A site that mixes exposed hydrophobic side chains with charged ones poses a chemical problem: a binder must cover the former without stranding the latter away from water or a partner. Here the target was a polymerase nucleotidyl transferase domain-containing protein from Spirochaetota, and the binder was a nanobody. No binding measurements entered this work; all structures and outcomes were predicted.

Target sequence: MDPAVSYFSTLLRKKLSSNLKEVMLFGSRAREDHHEGSDYDFLIILDRKNKDIIKLIREIEIDFLNKYDTVSASIIYDESEWEKRKTFPIGINILREGKKI

Starting nanobody: QVQLVESGGGLVQAGGSLRLSCAASGITSSIIEYGWYRQAPGKERELVAGIDRSDGITYYADSVKGRFTISRDNAKNTVYLQMNSLKPEDTAVYYCAAYALGRGLKTYWGQGTQVTVSS

Predicted structure:
Amino acid sequence: MDPAVSYFSTLLRKKLSSNLKEVMLFGSRAREDHHEGSDYDFLIILDRKNKDIIKLIREIEIDFLNKYDTVSASIIYDESEWEKRKTFPIGINILREGKKI
Amino acid sequence: QVQLVESGGGLVQAGGSLRLSCAASGITSSIIEYGWYRQAPGKERELVAGIDRSDGITYYADSVKGRFTISRDNAKNTVYLQMNSLKPEDTAVYYCAAYALGRGLKTYWGQGTQVTVSS
């Protein structure tokens, strides 16, 4: 596993604990058709979504940028939002190309 | 794609106020959230504030809560940071960020605007 992906996943699990239901890598890094400067795209599925959790995730993303000098960007859904989005273009793309991390 | 241009930085005495602006252009309908970040000399970039574009829900770093206010004007595709009761510790380059949803999520960054707070 890419060390940056492992770092993100490990930090996310530590900070969110049981509130984190799933984290997936998607986009060019998951398809393996990226270039060196490509963003890391993450899907984060939560038990409960609120402003404190969103703030925490954005802090993790800036931590990632500071450590790896590469942007990460996370789509954040709770479980009910994700169930709806699975049938939309974004969800179909993530289900097709995404990797559980 | 999205372009961001910050403005409103400058030199101010401690206790003073500044208002930063960040104008977004390009495919701005895709933007779902804005953020302000800062980086002081010799320090890592840190979150300052964020705002959801649609419902306007905001969040703030503990160090600025109660002093700074993020707001947005969706008609102008502009996000603001009102900074009150400024301290020398607030001295930094301030960066605007926009999170845009398309085929995936993209983060766009501005070039930054300098804020210097003198004691």
């Amino acid at each position: 596993m890419d060390p940056a992906v492992s770092y993100f996943s490990t930090l996310l699990r530590k900070k969110l604990s049981s509130n984190l239901k799933e984290v997936m890598l998607f986009g060019s890094r998951a398809r393996e058709d990226h270039h060196e400067g490509s963003d890391y795209d993450f899907l984060i599925i939560l038990d409960r979504k609120n402003k404190d959790i969103i703030k925490l995730i954005r802090e993790i993303e800036i931590d990632f940028l500071n450590k790896y000098d590469t942007v990460s960007a996370s789509i954040i859904y709770d479980e009910s939002e994700w169930e709806k989005r699975k049938t939309f273009p974004i969800g179909i793309n993530i289900l097709r190309e995404g990797k559980k991390i | 794609q999205v372009q961001l241009v910050e403005s409103g930085g400058g030199l101010v005495q401690a206790g003073g106020s500044l208002r930063l602006s960040c104008a977004a252009s390009g495919i701005t309908s895709s933007i779902i959230e804005y953020g302000w970040y800062r980086q002081a000399p010799g320090k890592e970039r840190e979150l300052v504030a964020g705002i959801d574009r649609s419902d306007g829900i905001t969040y703030y770093a503990d160090s600025v809560k109660g002093r700074f206010t993020i707001s947005r004007d969706n008609a102008k595709n502009t996000v603001y940071l009102q900074m009150n009761s400024l301290k020398p510790e607030d001295t930094a380059v301030y960066y605007c960020a926009a999170y845009a949803l398309g085929r995936g999520l993209k983060t766009y960054w501005g070039q930054g605007t300098q804020v210097t707070v003198s004691s």

Residues were numbered sequentially along each chain, not by an antibody convention. In the starting model, the binder's framework and CDR2 lay against a target helix bearing K55, R58 and I62, while CDR3 reached the strand containing A73, S74 and I75. Each variant was made from, and compared with, the best design so far, termed the incumbent. All mutations were in the binder.

## Variant 1: I57K and Y59W

The predicted consequence of I57K with Y59W was greatly weakened binding. In CDR2, I57 had grazed target K51, and Y59 had packed against target I54, K55 and R58. The variant could not be placed reliably. Another lysine near this basic patch may have been repelled, but the two mutations could not be judged separately.

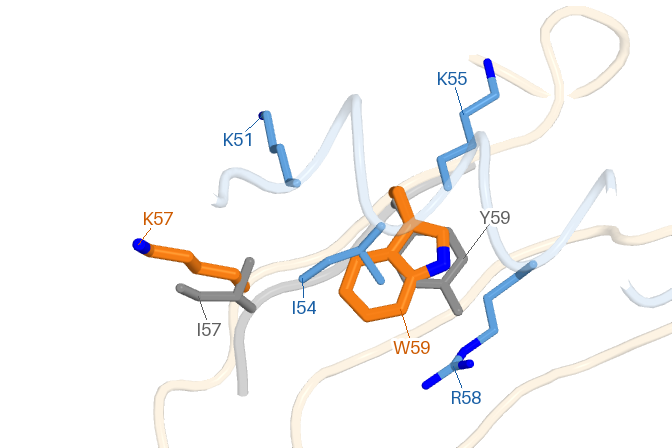
I57K and Y59W near target K51, I54, K55 and R58, with old side chains gray, new ones orange and target residues blue. In every panel, a dashed line is a polar contact in that particular model; the text counts only contacts that most of the models share.

## Variant 2: Y59L and R103N

Were Y59L and R103N adopted, the target was expected to be held far more weakly. Leucine removed the aromatic ring lying on the target helix, and asparagine replaced a CDR3 arginine that brushed target I90 and N93. No dependable complex emerged to show which mattered.

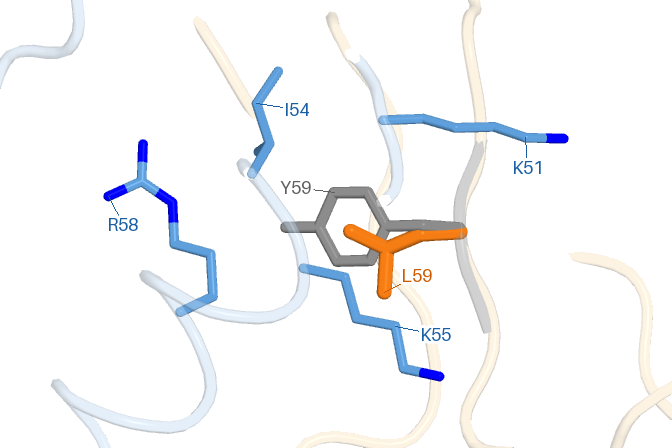
Y59L laid onto the earlier design's pose, beside target K51, I54, K55 and R58.

## Variant 3: R103S

Grafting R103S onto the incumbent improved its predicted grip. Arginine's marginal contacts with target I90 and N93 gave way to a backbone hydrogen bond between S103 and target N93. The loop may have settled differently, although the bond was not necessarily the cause of the gain. R103S was carried forward.

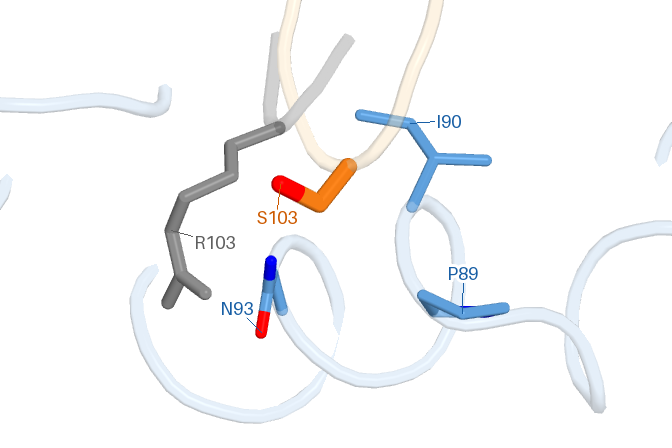
R103S with target P89, I90 and N93.

## Variant 4: S29F

The prediction for S29F was that binding went down. Neither serine nor phenylalanine at this CDR1 position touched the target consistently, so the contacts offered no explanation.

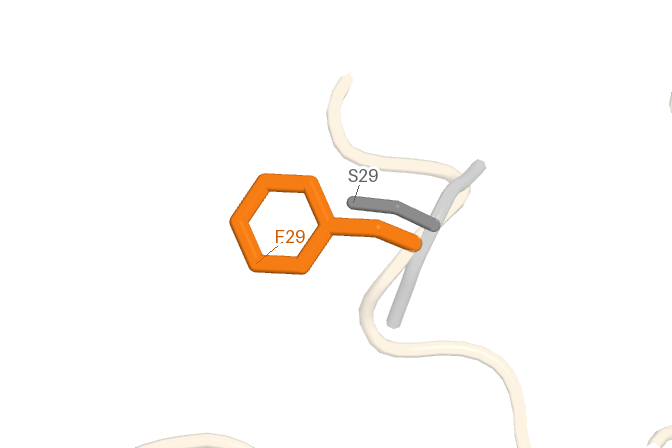
S29F, with no target residue near enough to be drawn.

## Variant 5: T58D

In this binder, T58D did not appreciably alter predicted binding. Both side chains at this CDR2 position only skimmed target K51. Aspartate could in principle pair with lysine, but no salt bridge appeared, and T58 was retained.

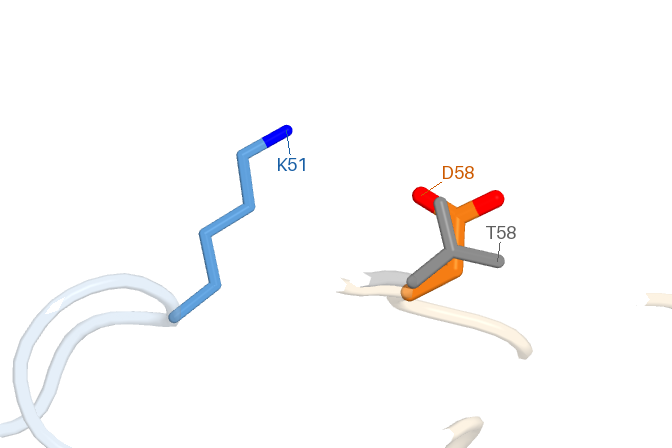
T58D beside target K51.

## Variant 6: G102I

The computed effect of G102I on binding was unfavorable. The CDR3 glycine had lightly touched target I90, whereas isoleucine made no lasting contact. The hydrogen bond from binder S103 to target N93 also disappeared, as did the incumbent's packing of I57 on target K51. A β-branched side chain may have restricted the loop and shifted the binder.

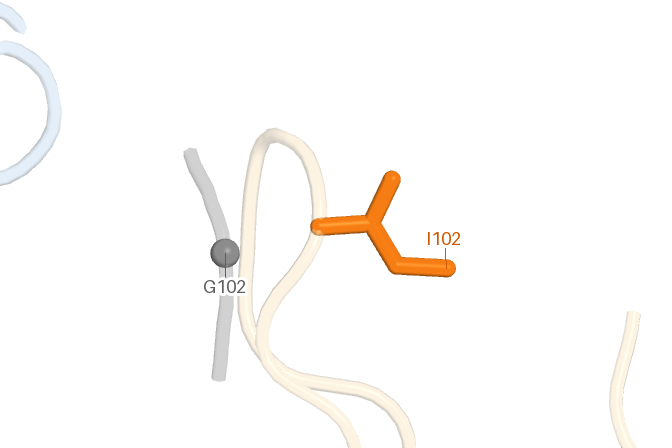
G102I, with no target residue within drawing range.

## Variant 7: T58W and L101Y

Together, T58W and L101Y resulted in much weaker predicted binding. T58 had been peripheral, near target K51, while L101 in CDR3 had packed against target I75 and I90. Tyrosine may have been too large or polar for that aliphatic surface, but without a trustworthy pose the tryptophan could not be excluded as the cause.

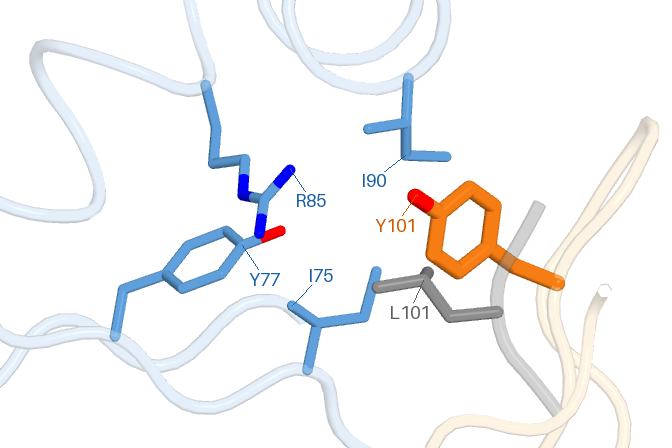
L101Y among target I75, Y77, R85 and I90.

## Variant 8: Y99N and T107D

With Y99N and T107D in CDR3, the binder was predicted to hold the target far less tightly. Y99 had rested on target R58, and T107 had lain at the edge of target D39, V71 and A73. No credible arrangement was found. Loss of the ring against arginine and a new negative charge near target D39 were both plausible causes.

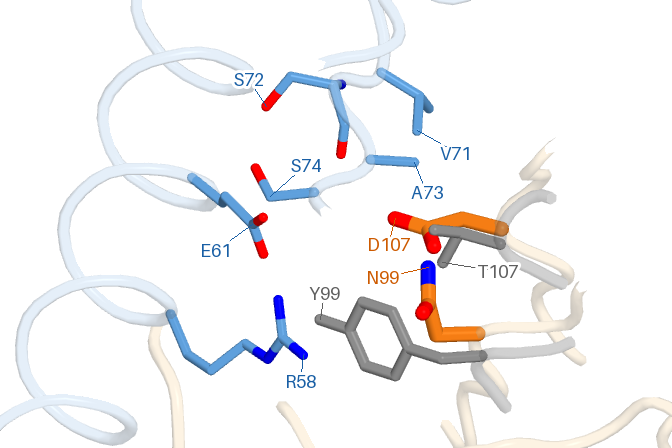
Y99N and T107D with target R58, E61, V71, S72, A73 and S74.

## Variant 9: I57S and L105I

Introducing I57S and L105I tightened the incumbent's modelled grip. In CDR3, L105 had packed on target A73, S74 and I75; isoleucine kept A73 and I75 and exchanged S74 for F26 and D41. Meanwhile, S57 gave up the packing on target K51, and binder Y59 lost its contact with target R58. A better fit at position 105 may have outweighed these losses, though neither mutation was tested alone. Both were carried forward.

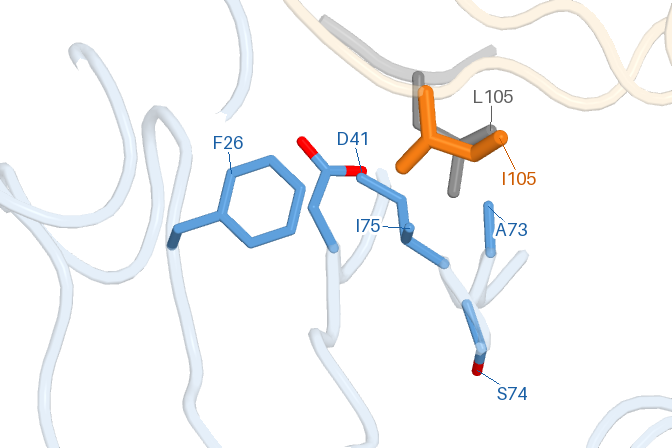
L105I against target F26, D41, A73, S74 and I75.

## Variant 10: Y59W

For Y59W alone, predicted binding was essentially flat. Tryptophan preserved tyrosine's packing on target I54 and K55 and extended it to K51, without evident benefit, so Y59 stayed. This tolerance cast suspicion on I57K in variant 1, although the surrounding sequence had since changed.

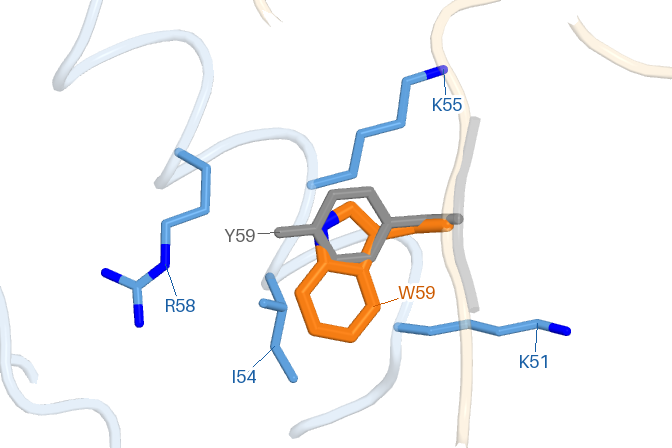
Y59W alongside target K51, I54, K55 and R58.

## Variant 11: I105T

In this binder, I105T reduced predicted binding. Threonine still packed on target A73 and I75 but no longer on F26 or D41. Because it shares isoleucine's β-branching but is smaller and polar, the loss suggested that this position needed hydrophobic bulk.

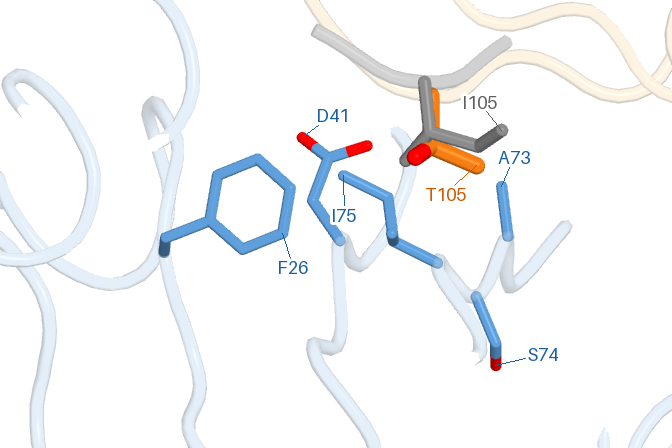
I105T facing target F26, D41, A73, S74 and I75.

## Variant 12: S103K

S103K had a negligible computed effect on binding. The backbone hydrogen bond to target N93 was replaced by glancing contacts with target I90 and N93, like those of the original arginine. Neither that bond nor the removal of a positive charge therefore seemed sufficient to explain the gain from R103S. Serine was kept.

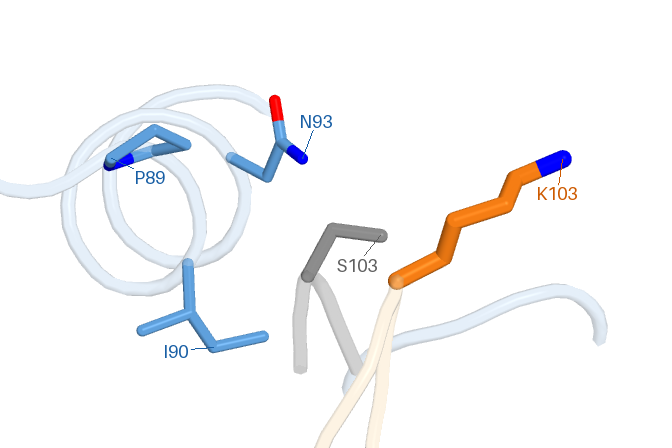
S103K near target P89, I90 and N93.

## Variant 13: G102I and S103Y

The expected consequence of G102I with S103Y was weakened binding. I102 again lost glycine's light touch on target I90, while Y103 only grazed that residue and lacked the hydrogen bond to target N93. The result resembled that of G102I alone, leaving tyrosine's contribution unclear.

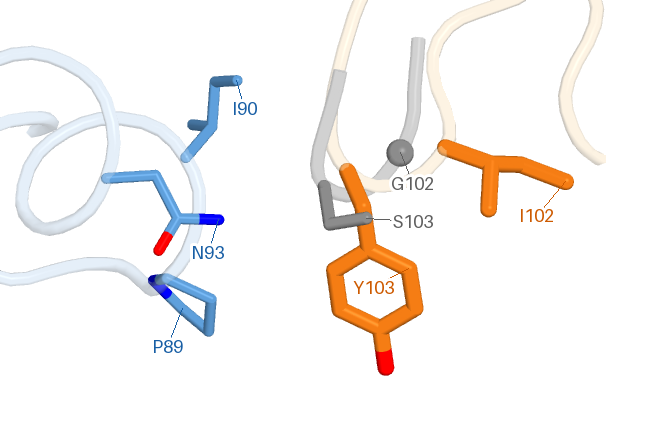
G102I and S103Y with target P89, I90 and N93.

## Variant 14: G102R and G104A

Were G102R and G104A adopted, the target was predicted to be held about equally tightly. Both CDR3 positions remained in slight contact with target I90, and position 104 lost a faint contact with target F26. Glycine thus appeared dispensable at both, consistent with isoleucine's shape being the difficulty at 102. Neither mutation was retained.

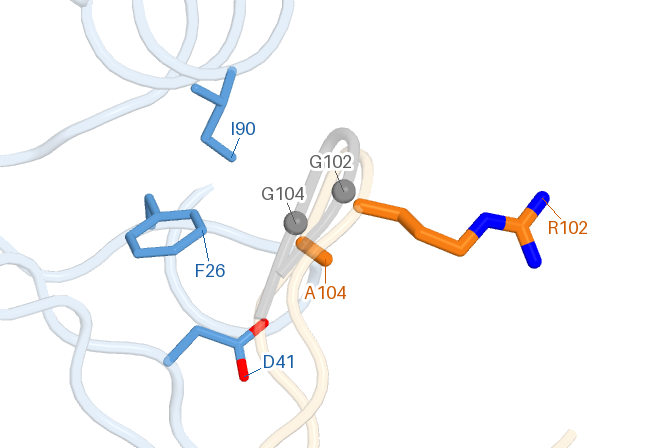
G102R and G104A near target F26, D41 and I90.

## Variant 15: T107V

Adding T107V to the incumbent improved its predicted hold. Both threonine and valine made only light contact with target V71, S72 and A73, so these contacts did not explain the gain. Exchanging a hydroxyl for a methyl group may have suited this largely nonpolar patch. T107V was carried forward.

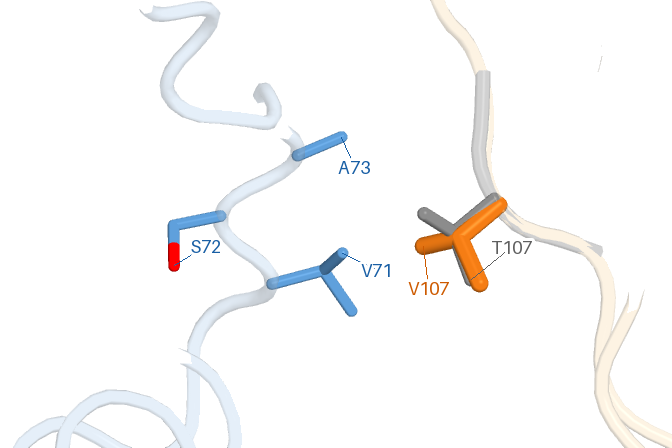
T107V beside target V71, S72 and A73.

## Variant 16: Y59R and G102D

For Y59R with G102D, predicted binding was sharply down. Y59 had packed on target I54 and K55, and G102 had brushed target I90; the variant yielded no reliable complex. Arginine beside the basic helix or aspartate beside a hydrophobic residue could each have been responsible.

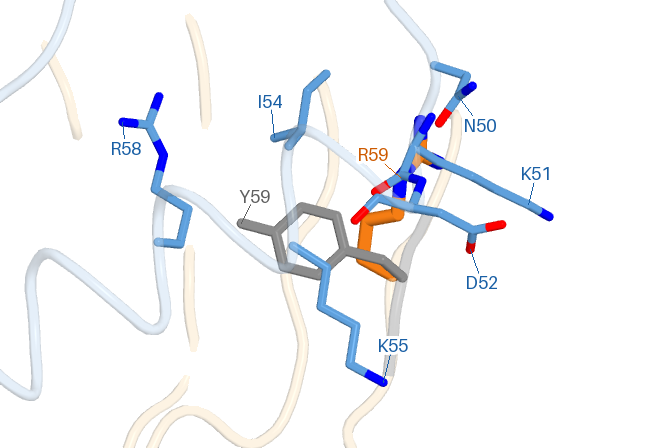
Y59R laid onto the earlier design's pose, with target N50, K51, D52, I54, K55 and R58.

## Final design and target preferences

The best design was variant 15, carrying I57S, R103S, L105I and T107V. It had a confidently modelled interface and was predicted to bind far better than the starting nanobody.

Final sequence: QVQLVESGGGLVQAGGSLRLSCAASGITSSIIEYGWYRQAPGKERELVAGIDRSDGSTYYADSVKGRFTISRDNAKNTVYLQMNSLKPEDTAVYYCAAYALGSGIKVYWGQGTQVTVSS

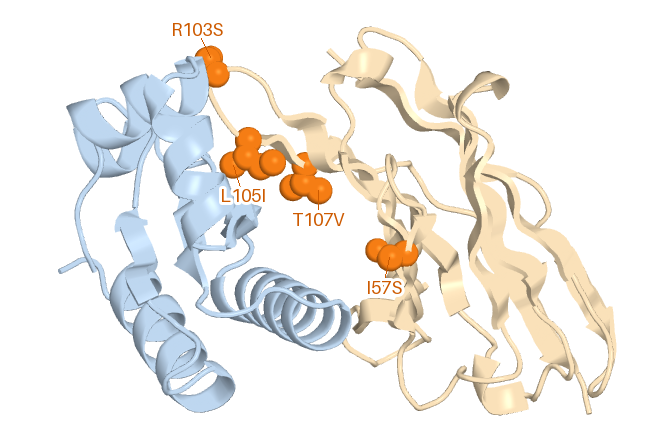
The final complex, with the target pale blue, the binder pale orange and side chains that differ from the start as orange spheres.

On the target helix, the final model placed binder Y37, R45 and W109 against I62, with salt bridges from binder E33 to R58 and from binder D62 to K55. Binder K106 also paired with target D39, a bridge absent at the start. None of these binder residues was mutated, so their importance was inferred from structure alone.

The predictions favored an aliphatic CDR3 surface against the target strand, with leucine at 101 on I75, a bulky hydrophobe at 105 and valine at 107. I105 finally packed on target A73, S74 and I75, so its earlier contacts with target F26 and D41 appeared inessential. Serine or lysine suited binder position 103, and serine was accepted at 57. Aromatic rings at 59 and 99, facing target I54 and K55 and target R58 respectively, appeared worth keeping, although they were removed only in double mutants.

The predictions disfavored threonine at binder position 105, isoleucine at 102 and phenylalanine at 29. More tentatively, since the evidence came from paired mutations, they argued against added positive charge at 57 or 59, tyrosine at 101 and aspartate at 102 or 107.